# Substitutions in a minibinder against YjdI

The target is YjdI, a putative Fe-S cluster protein from Sporolactobacillaceae. Its modelled binding site consists mostly of loops, which present exposed backbone, charged side chains, prolines and aromatic rings. The binder is a helical protein of 74 residues.

Target sequence: MAEDKHDYKSDDLIVSFYPNRCNHIGACVDTLKEVFNPEKKPWVNLDQASVEEICRTISLCPTGALQYERLDGGKKEQPPEITTIKPLENGPFFVHGNIEVMNEEGEIVGKNTRVALCRCKRSGNQPFCDGTHKNLRH

Starting binder sequence: PSFEEKLERVKELMRGYSYRQKLEVFLELEWLDYKAEYASEESAEEQIEYFRRKLGFVVDERIIREIVRVFFNN

Predicted complex (target, then binder):
Amino acid sequence: MAEDKHDYKSDDLIVSFYPNRCNHIGACVDTLKEVFNPEKKPWVNLDQASVEEICRTISLCPTGALQYERLDGGKKEQPPEITTIKPLENGPFFVHGNIEVMNEEGEIVGKNTRVALCRCKRSGNQPFCDGTHKNLRH
Amino acid sequence: PSFEEKLERVKELMRGYSYRQKLEVFLELEWLDYKAEYASEESAEEQIEYFRRKLGFVVDERIIREIVRVFFNN
């Protein structure tokens, strides 16, 4: 079953946004408002910065809600040499590495360098965190 | 109404909220607008439930319902 995804394209770059992985951290908005501005539609405007700036900014998003594909032949996003798993207090596991996420049937549901995995068991987008943990009691 | 007009109505509802609180909501609005226009099988009640789960720590039930109404009803 395909995950909801919204693509934003230029001649040089495709940016994909997965709304059900968004935790509203806002790293991209805080870092590159000219490109990532939720007060506009579309909220992602690729003509406002260089491909390199956009890609670097996307890489700051820990959940993998933003992904990119370069069409200009430039270097792909490189995973870190060592995979890290960082738990957030009352939040997801943030995983940064060369990652394939599988469901219980062994099907790959995500190939990413950055993902946030649900710890609360209440995400509407299992196994990915969707931010539901912020609104839960124990 | 245009997205910009809907956004202004949401800003009015959130008068007095912090930048971070508004950002939580604003990051959901383009997708909500898309669903209201193109995802005809999703109901306003389904979006209210979605928003309760994602935004209930920021805004109360009355505000959630009004935001969804701005995009789904009108």
């Amino acid at each position: 079953m395909a995950e909801d995804k919204h693509d934003y394209k230029s001649d040089d770059l495709i940016v994909s946004f997965y709304p059900n992985r968004c935790n509203h951290i806002g790293a991209c908005v805080d870092t590159l408002k000219e490109v990532f501005n939720p007060e506009k539609k579309p909220w992602v405007n690729l003509d406002q910065a260089s491909v390199e700036e956009i890609c670097r900014t996307i890489s700051l998003c820990p959940t993998g809600a933003l992904q990119y594909e370069r069409l200009d032949g430039g270097k792909k996003e490189q995973p870190p040499e060592i995979t890290t798993i960082k738990p957030l207090e009352n939040g997801p596991f943030f995983v940064h590495g060369n990652i394939e996420v599988m469901n219980e049937e062994g099907e790959i549901v995500g190939k990413n360098t950055r993902v946030a995995l649900c710890r609360c068991k209440r995400s509407g987008n299992q196994p990915f965190c969707d931010g539901t943990h912020k609104n839960l009691r124990h | 109404p245009s997205f910009e007009e809907k956004l202004e109505r949401v800003k009015e509802l959130m008068r007095g909220y912090s930048y971070r609180q508004k950002l939580e909501v604003f990051l959901e609005l383009e997708w909500l607008d898309y669903k209201a226009e193109y995802a005809s099988e999703e109901s306003a009640e389904e979006q209210i439930e979605y928003f309760r789960r994602k935004l209930g720590f920021v805004v109360d039930e009355r505000i959630i319902r009004e935001i969804v109404r701005v995009f789904f009803n009108n």

In the starting model, binder helix 1 lies against target residues E39 to K41. Helix 2 crosses the site, meeting target H24, the loop from P38 to W43, and a patch formed by D4, H6 and P19. Helix 3 reaches the target backbone at P19 and C22, along with D130, K134 and N135.

The effect of each substitution is inferred from a model of the complex, so structures and outcomes alike are computed rather than measured. Each round modifies the running best, initially the starting design, and is compared with it.

## Round 1: E30M/R53I

Binder E30 hydrogen bonds to target Y8 and the W43 backbone and rests against K41, P42 and W43. Binder R53 only grazes target R122, G124, D130, T132 and N135. Making both hydrophobic is predicted to be very harmful, and the variant cannot be placed reliably on the target. Methionine cannot reproduce the carboxylate's hydrogen bonds, a plausible cause, although the two substitutions are not separated.

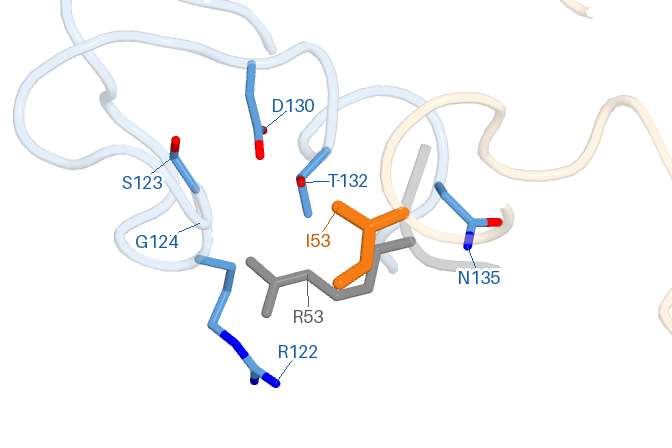
R53I overlaid on the earlier pose, with the old side chain gray, the new one orange, and target residues including R122, D130 and N135 blue. Dashes in these pictures mark polar contacts in a single prediction; the discussion ignores those that don't recur across predictions.

## Round 2: L27Q

L27, in binder helix 2, sits against target H24, P38 and W43. Predicted affinity rises with glutamine, and L27Q enters the running best. Q27 stays against H24 and P38 and adds a hydrogen bond to the H24 backbone, which may suit a position bordering an exposed loop. Elsewhere, the binder's E24 backbone gains a bond to target H24, while binder K11 loses its packing with E39 and binder Y19 its bond to D30.

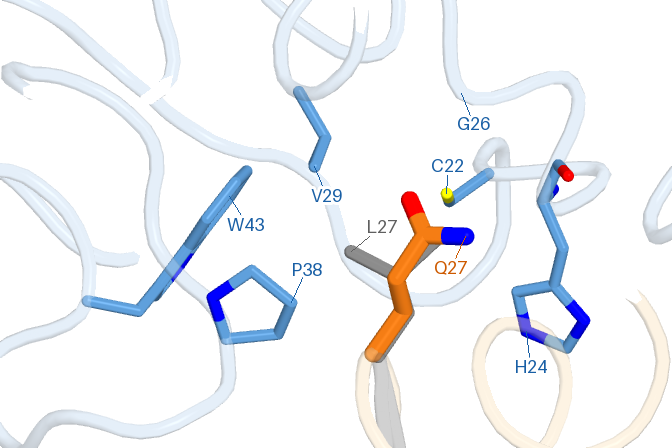
L27Q beside target H24, P38 and W43.

## Round 3: K54R

Binder K54 extends from helix 3 to hydrogen bond with the target backbone at P19 and C22. Arginine is predicted to be neutral and is not adopted. It keeps those bonds and adds others to target H24 and the D130 backbone. Either long, positive side chain appears able to serve these backbone carbonyls, with no evident return on the extra bonds.

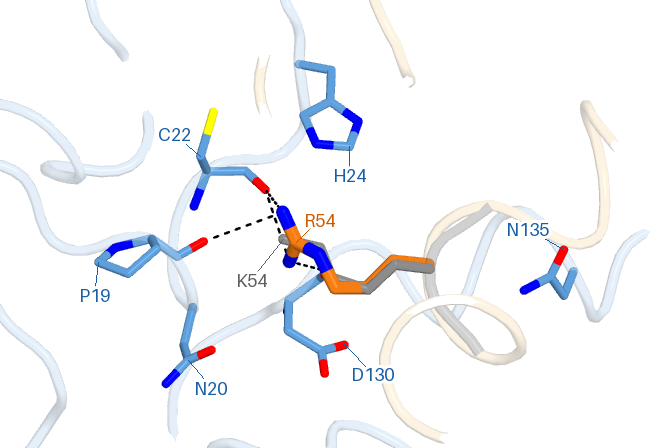
K54R with target P19, C22, H24 and D130.

## Round 4: F3L/E24A

Binder F3 lies against target K40 and K41. Binder E24 packs and hydrogen bonds with target H24 and forms a salt bridge with K134. The calculation strongly disfavors the pair and yields no dependable binding arrangement. Alanine removes the polar reach of E24 and leucine offers less surface than phenylalanine, so this round alone cannot assign the loss.

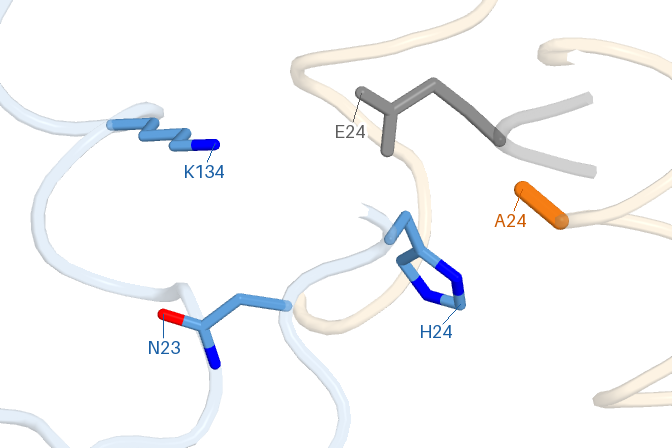
E24A near target N23, H24 and K134.

## Round 5: F26N

The ring of F26, in binder helix 2, covers target P38 and E39. Asparagine is predicted to destabilize the complex greatly, leaving the binder's position uncertain. Aromatic rings pack well against proline, and a small polar amide probably cannot replace that broad contact.

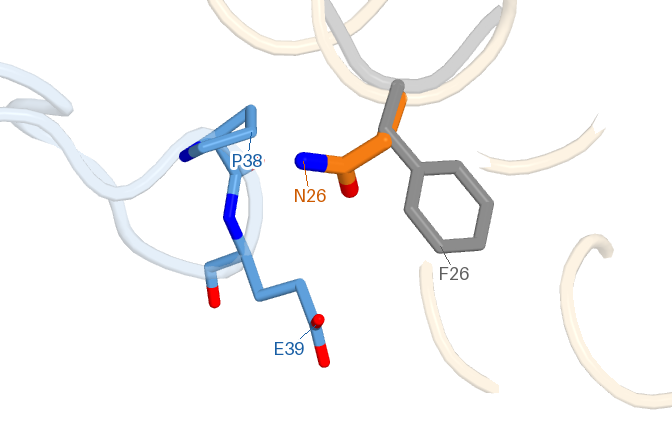
F26N superimposed on the earlier pose, with target P38 and E39.

## Round 6: F57Y

Binder F57, in helix 3, rests on target K134 and N135, and its backbone hydrogen bonds to N135. Tyrosine is predicted to be beneficial, and F57Y is carried forward with L27Q. Y57 preserves these contacts and adds hydrogen bonds to target H24 and K134. The likely advantage is a hydroxyl that reaches polar partners without sacrificing the ring. Among other shifts, binder L23 gains packing with target P38, and binder K54 with target H24 and D130.

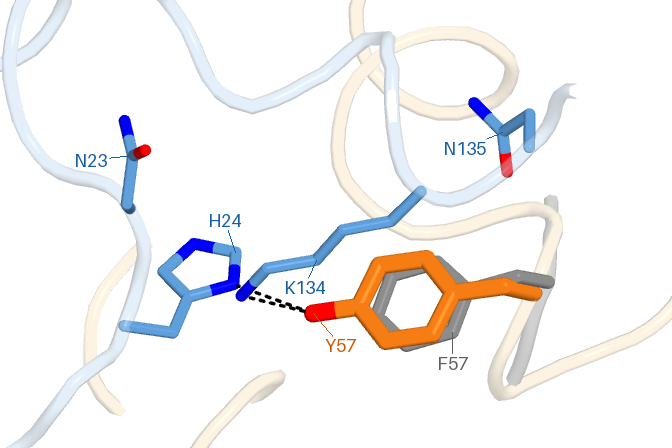
F57Y among target N23, H24, K134 and N135.

## Round 7: W31L/D33L

In binder helix 2, W31 spans target D4, H6 and P19, while D33 lies against target K41 and forms a salt bridge with it. Predicted affinity falls sharply with leucine at both positions, and no credible complex emerges. The loss of a large ring, of a complementary charge, or of both could be responsible.

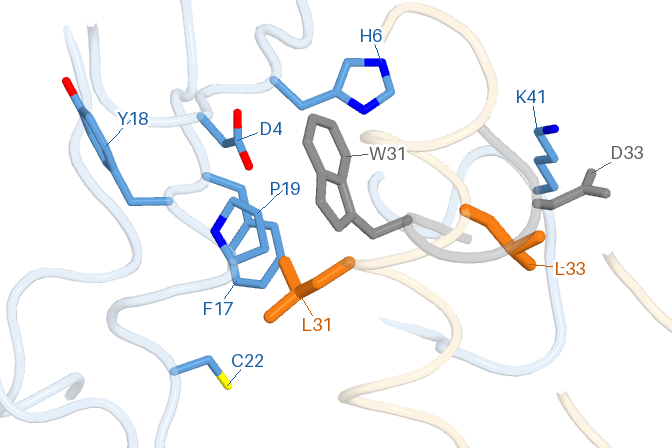
W31L/D33L overlaid on the earlier pose, near target D4, H6, P19 and K41.

## Round 8: K54G

Binder K54 now hydrogen bonds to the target backbone at P19, C22 and D130 and packs against H24 and D130. Glycine is predicted to be highly deleterious, with a placement too uncertain for contacts to be read. Unlike arginine, it has no side chain to reach the target carbonyls, and its flexibility may also weaken helix 3.

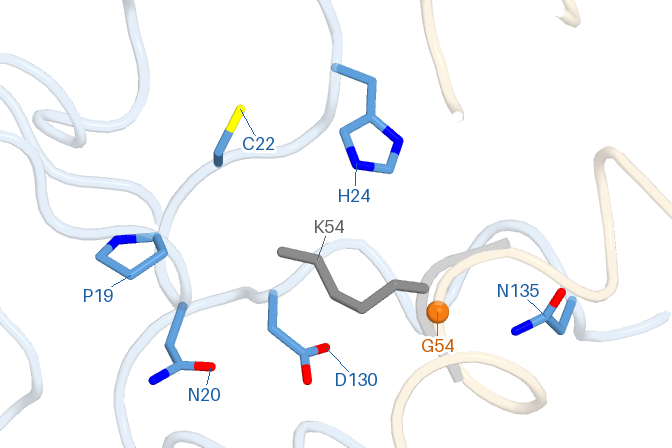
K54G set on the earlier pose, with target P19, C22, H24 and D130.

## Round 9: K35N/E37D

Binder K35 makes only glancing contact with target D4, whereas binder E37 forms a salt bridge with target K41. The pair is strongly disfavored by the calculation, which finds no convincing binding mode. Aspartate keeps the charge but may be too short to reach K41. Both new residues are also poorer helix formers than those they replace, so either could disturb helix 2.

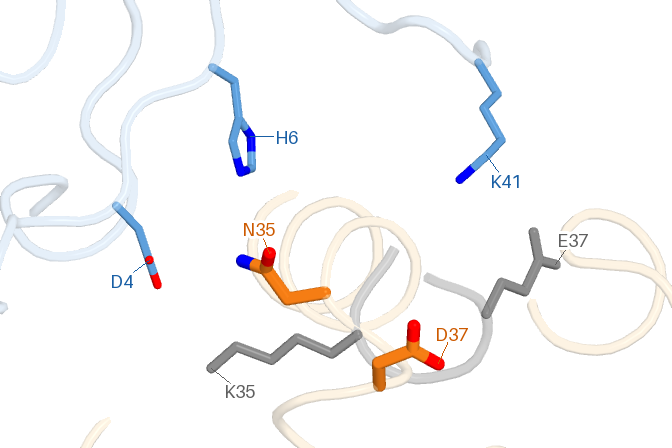
K35N/E37D with target D4, H6 and K41.

## Round 10: F3W/R52Y

Binder F3 contacts target K40 and K41, and binder R52 bonds to target N135 through its own backbone. Together the substitutions are predicted to be harmless but offer no gain, so the running best stands. W3 retains the lysine contacts and adds packing and a hydrogen bond at target E39. Y52 keeps the bond to N135, as expected for an interaction that does not use the side chain.

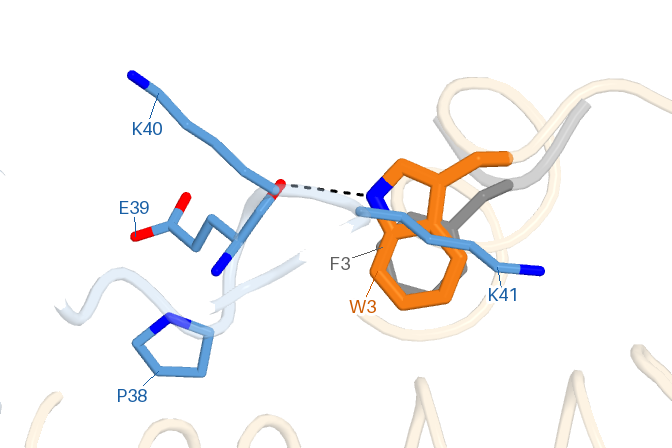
F3W beside target P38, E39, K40 and K41.

## Round 11: E24A

In the running best, binder E24 packs against target H24 and hydrogen bonds to it. Alanine alone is predicted to be very harmful, and the model no longer locates the binder with confidence. A methyl group probably leaves H24 without an important neighbor. This substitution could therefore account for the result of round 4, although the effect of F3L remains unknown.

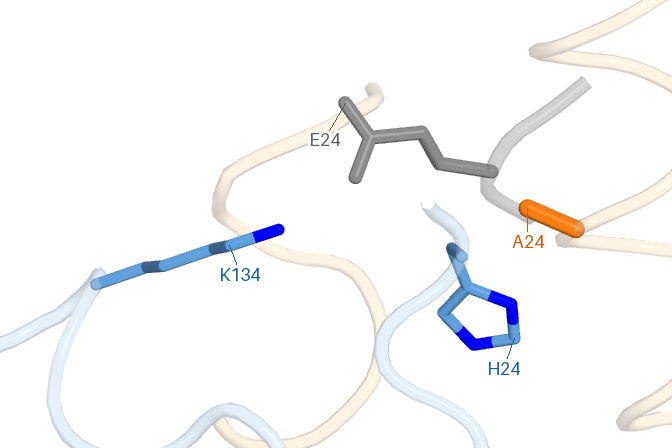
E24A with target H24 and K134.

## Round 12: Q27L

Binder Q27 now touches target H24 and P38 without the hydrogen bond seen in round 2. Restoring leucine leaves predicted affinity essentially unchanged, and Q27 is retained. L27 contacts target H24, P38 and W43, while binder R20 gains a bond to the target I25 backbone and binder E30 loses one to H6. The earlier advantage of glutamine thus appears to depend on context, fading once Y57 is present.

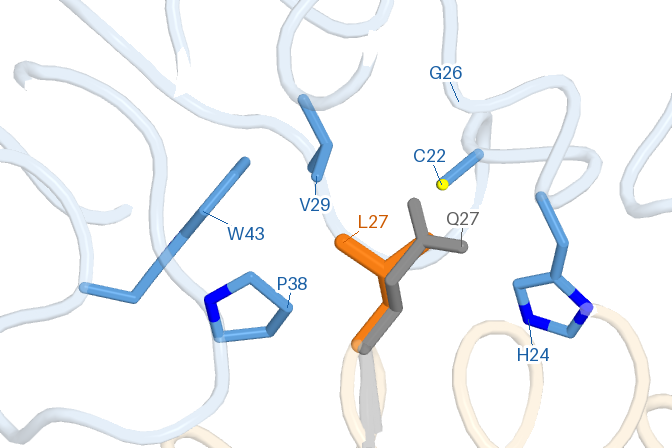
Q27L among target H24, P38 and W43.

## Round 13: R53H/K54N

Binder R53 now rests on target G124, forms a salt bridge with D130 and bonds through its backbone to N135. Binder K54 engages the target backbone at P19, C22 and D130. Replacing both is predicted to destabilize the complex severely, and no trustworthy arrangement results. Both positions lose length and most or all of their positive charge. The result agrees with a need for a long cation at position 54, though R53H may contribute.

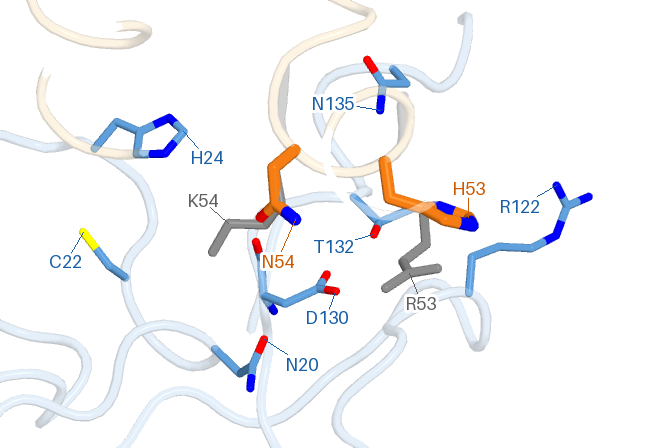
R53H/K54N overlaid on the earlier pose, near target C22, H24, D130 and N135.

## Round 14: F26H

Binder F26 still lies over target P38 and E39. With histidine, predicted affinity drops steeply and the binding geometry is unresolved. Taken with F26N, this suggests that a ring alone is insufficient and that the patch prefers the larger, nonpolar face of phenylalanine.

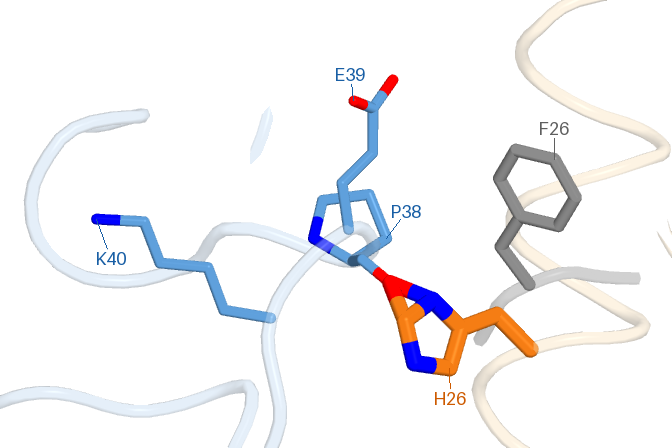
F26H beside target P38, E39 and K40.

## Round 15: W31A

The indole of binder W31 lies across target D4, H6 and P19. Truncation to alanine is predicted to be strongly deleterious, with no well-defined complex. This single substitution shows that position 31 matters independently of binder D33, probably because a broad side chain is needed to cover the patch.

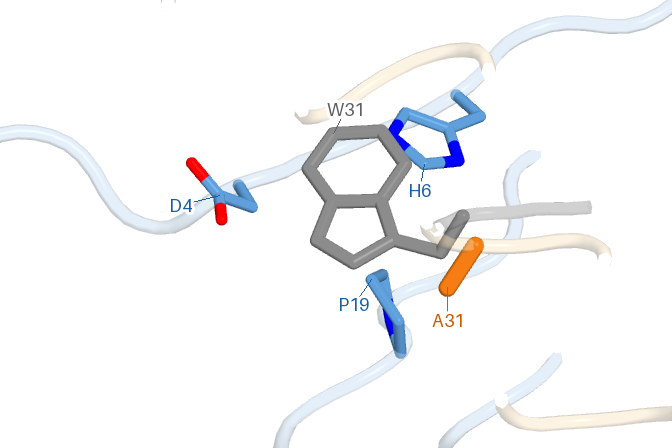
W31A with target D4, H6 and P19.

## Round 16: L7Y

L7, in binder helix 1, leans on target E39. Tyrosine is heavily disfavored by the calculation, even though it keeps that contact and adds a hydrogen bond to E39. Elsewhere, binder E30 loses its bond to target H6, and binder K54 its packing with target H24 and D130. The bulkier ring may shift the helices, but the local contacts do not explain so large a loss.

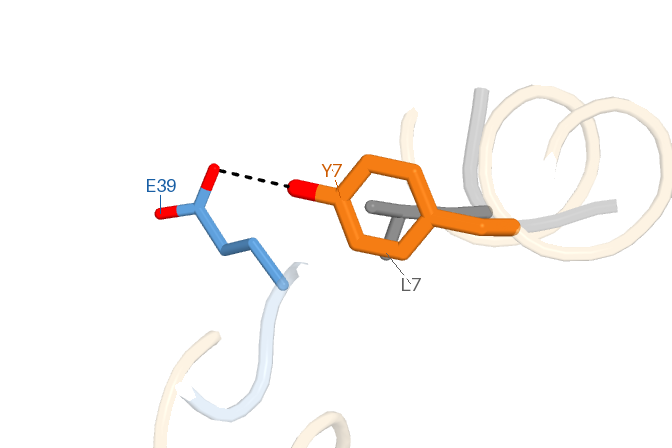
L7Y next to target E39.

## Round 17: F51L/R62S

Neither binder F51, in helix 3, nor binder R62, in helix 4, makes persistent contact with the target. The pair is predicted to be helpful and joins the running best. The new residues also lack steady target contacts. Binder Y19 and L23 gain contacts with target E39, while L23 leaves target V29 and binder E24 and E30 lose hydrogen bonds to target H24 and H6, respectively. An adjustment within the binder is possible, but the contacts give no clear explanation and neither substitution can be credited alone.

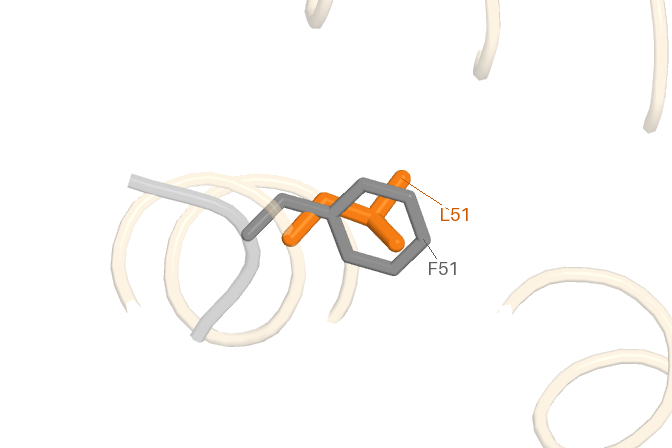
F51L, with no target residue close enough to be drawn.

## The resulting design

The best design overall carries L27Q/F51L/F57Y/R62S. The calculation favors it by a large margin over the starting design and models its interface with confidence.

Final binder sequence: PSFEEKLERVKELMRGYSYRQKLEVFQELEWLDYKAEYASEESAEEQIEYLRRKLGYVVDESIIREIVRVFFNN

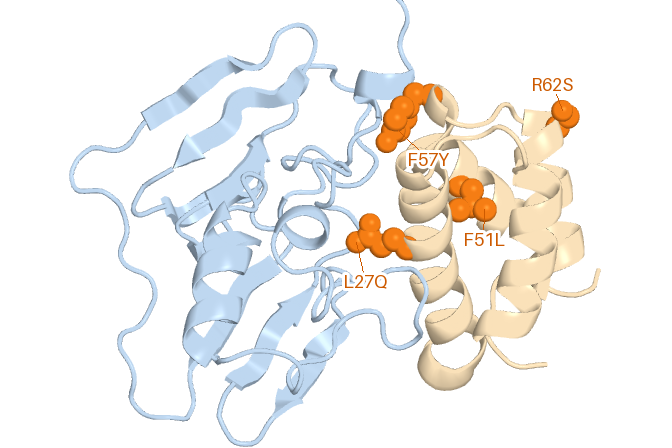
The final complex, with the target pale blue, the binder pale orange and the side chains that differ from the start as orange spheres.

## What the predictions favor against YjdI

The predictions favor an interface carried by binder helix 2 and supported by helix 3. Single substitutions point most clearly to binder positions 24, 26, 31 and 54. Position 24 favors glutamate over alanine beside target H24, perhaps for its packing, since the final model lacks its hydrogen bond. Position 26 favors a nonpolar aromatic ring over target P38 and E39, and position 31 a large ring across target D4, H6 and P19. Position 54 favors lysine or arginine, long enough to reach the target backbone at P19, C22 and D130.

Tyrosine is preferred to phenylalanine at binder position 57, next to target K134 and N135, and with it present position 27 accepts glutamine or leucine. The binder's acidic E30, D33 and E37, around target K41, appear worth keeping, although each is changed only as part of a pair. F3W/R52Y is tolerated, and F51L/R62S shows that predicted gains can arise outside the contact surface.

The predictions argue against shortening the main contact side chains, placing a smaller polar residue at position 26, or introducing tyrosine at position 7. An added hydrogen bond does not by itself signal higher predicted affinity, and appears most useful where the existing packing is preserved.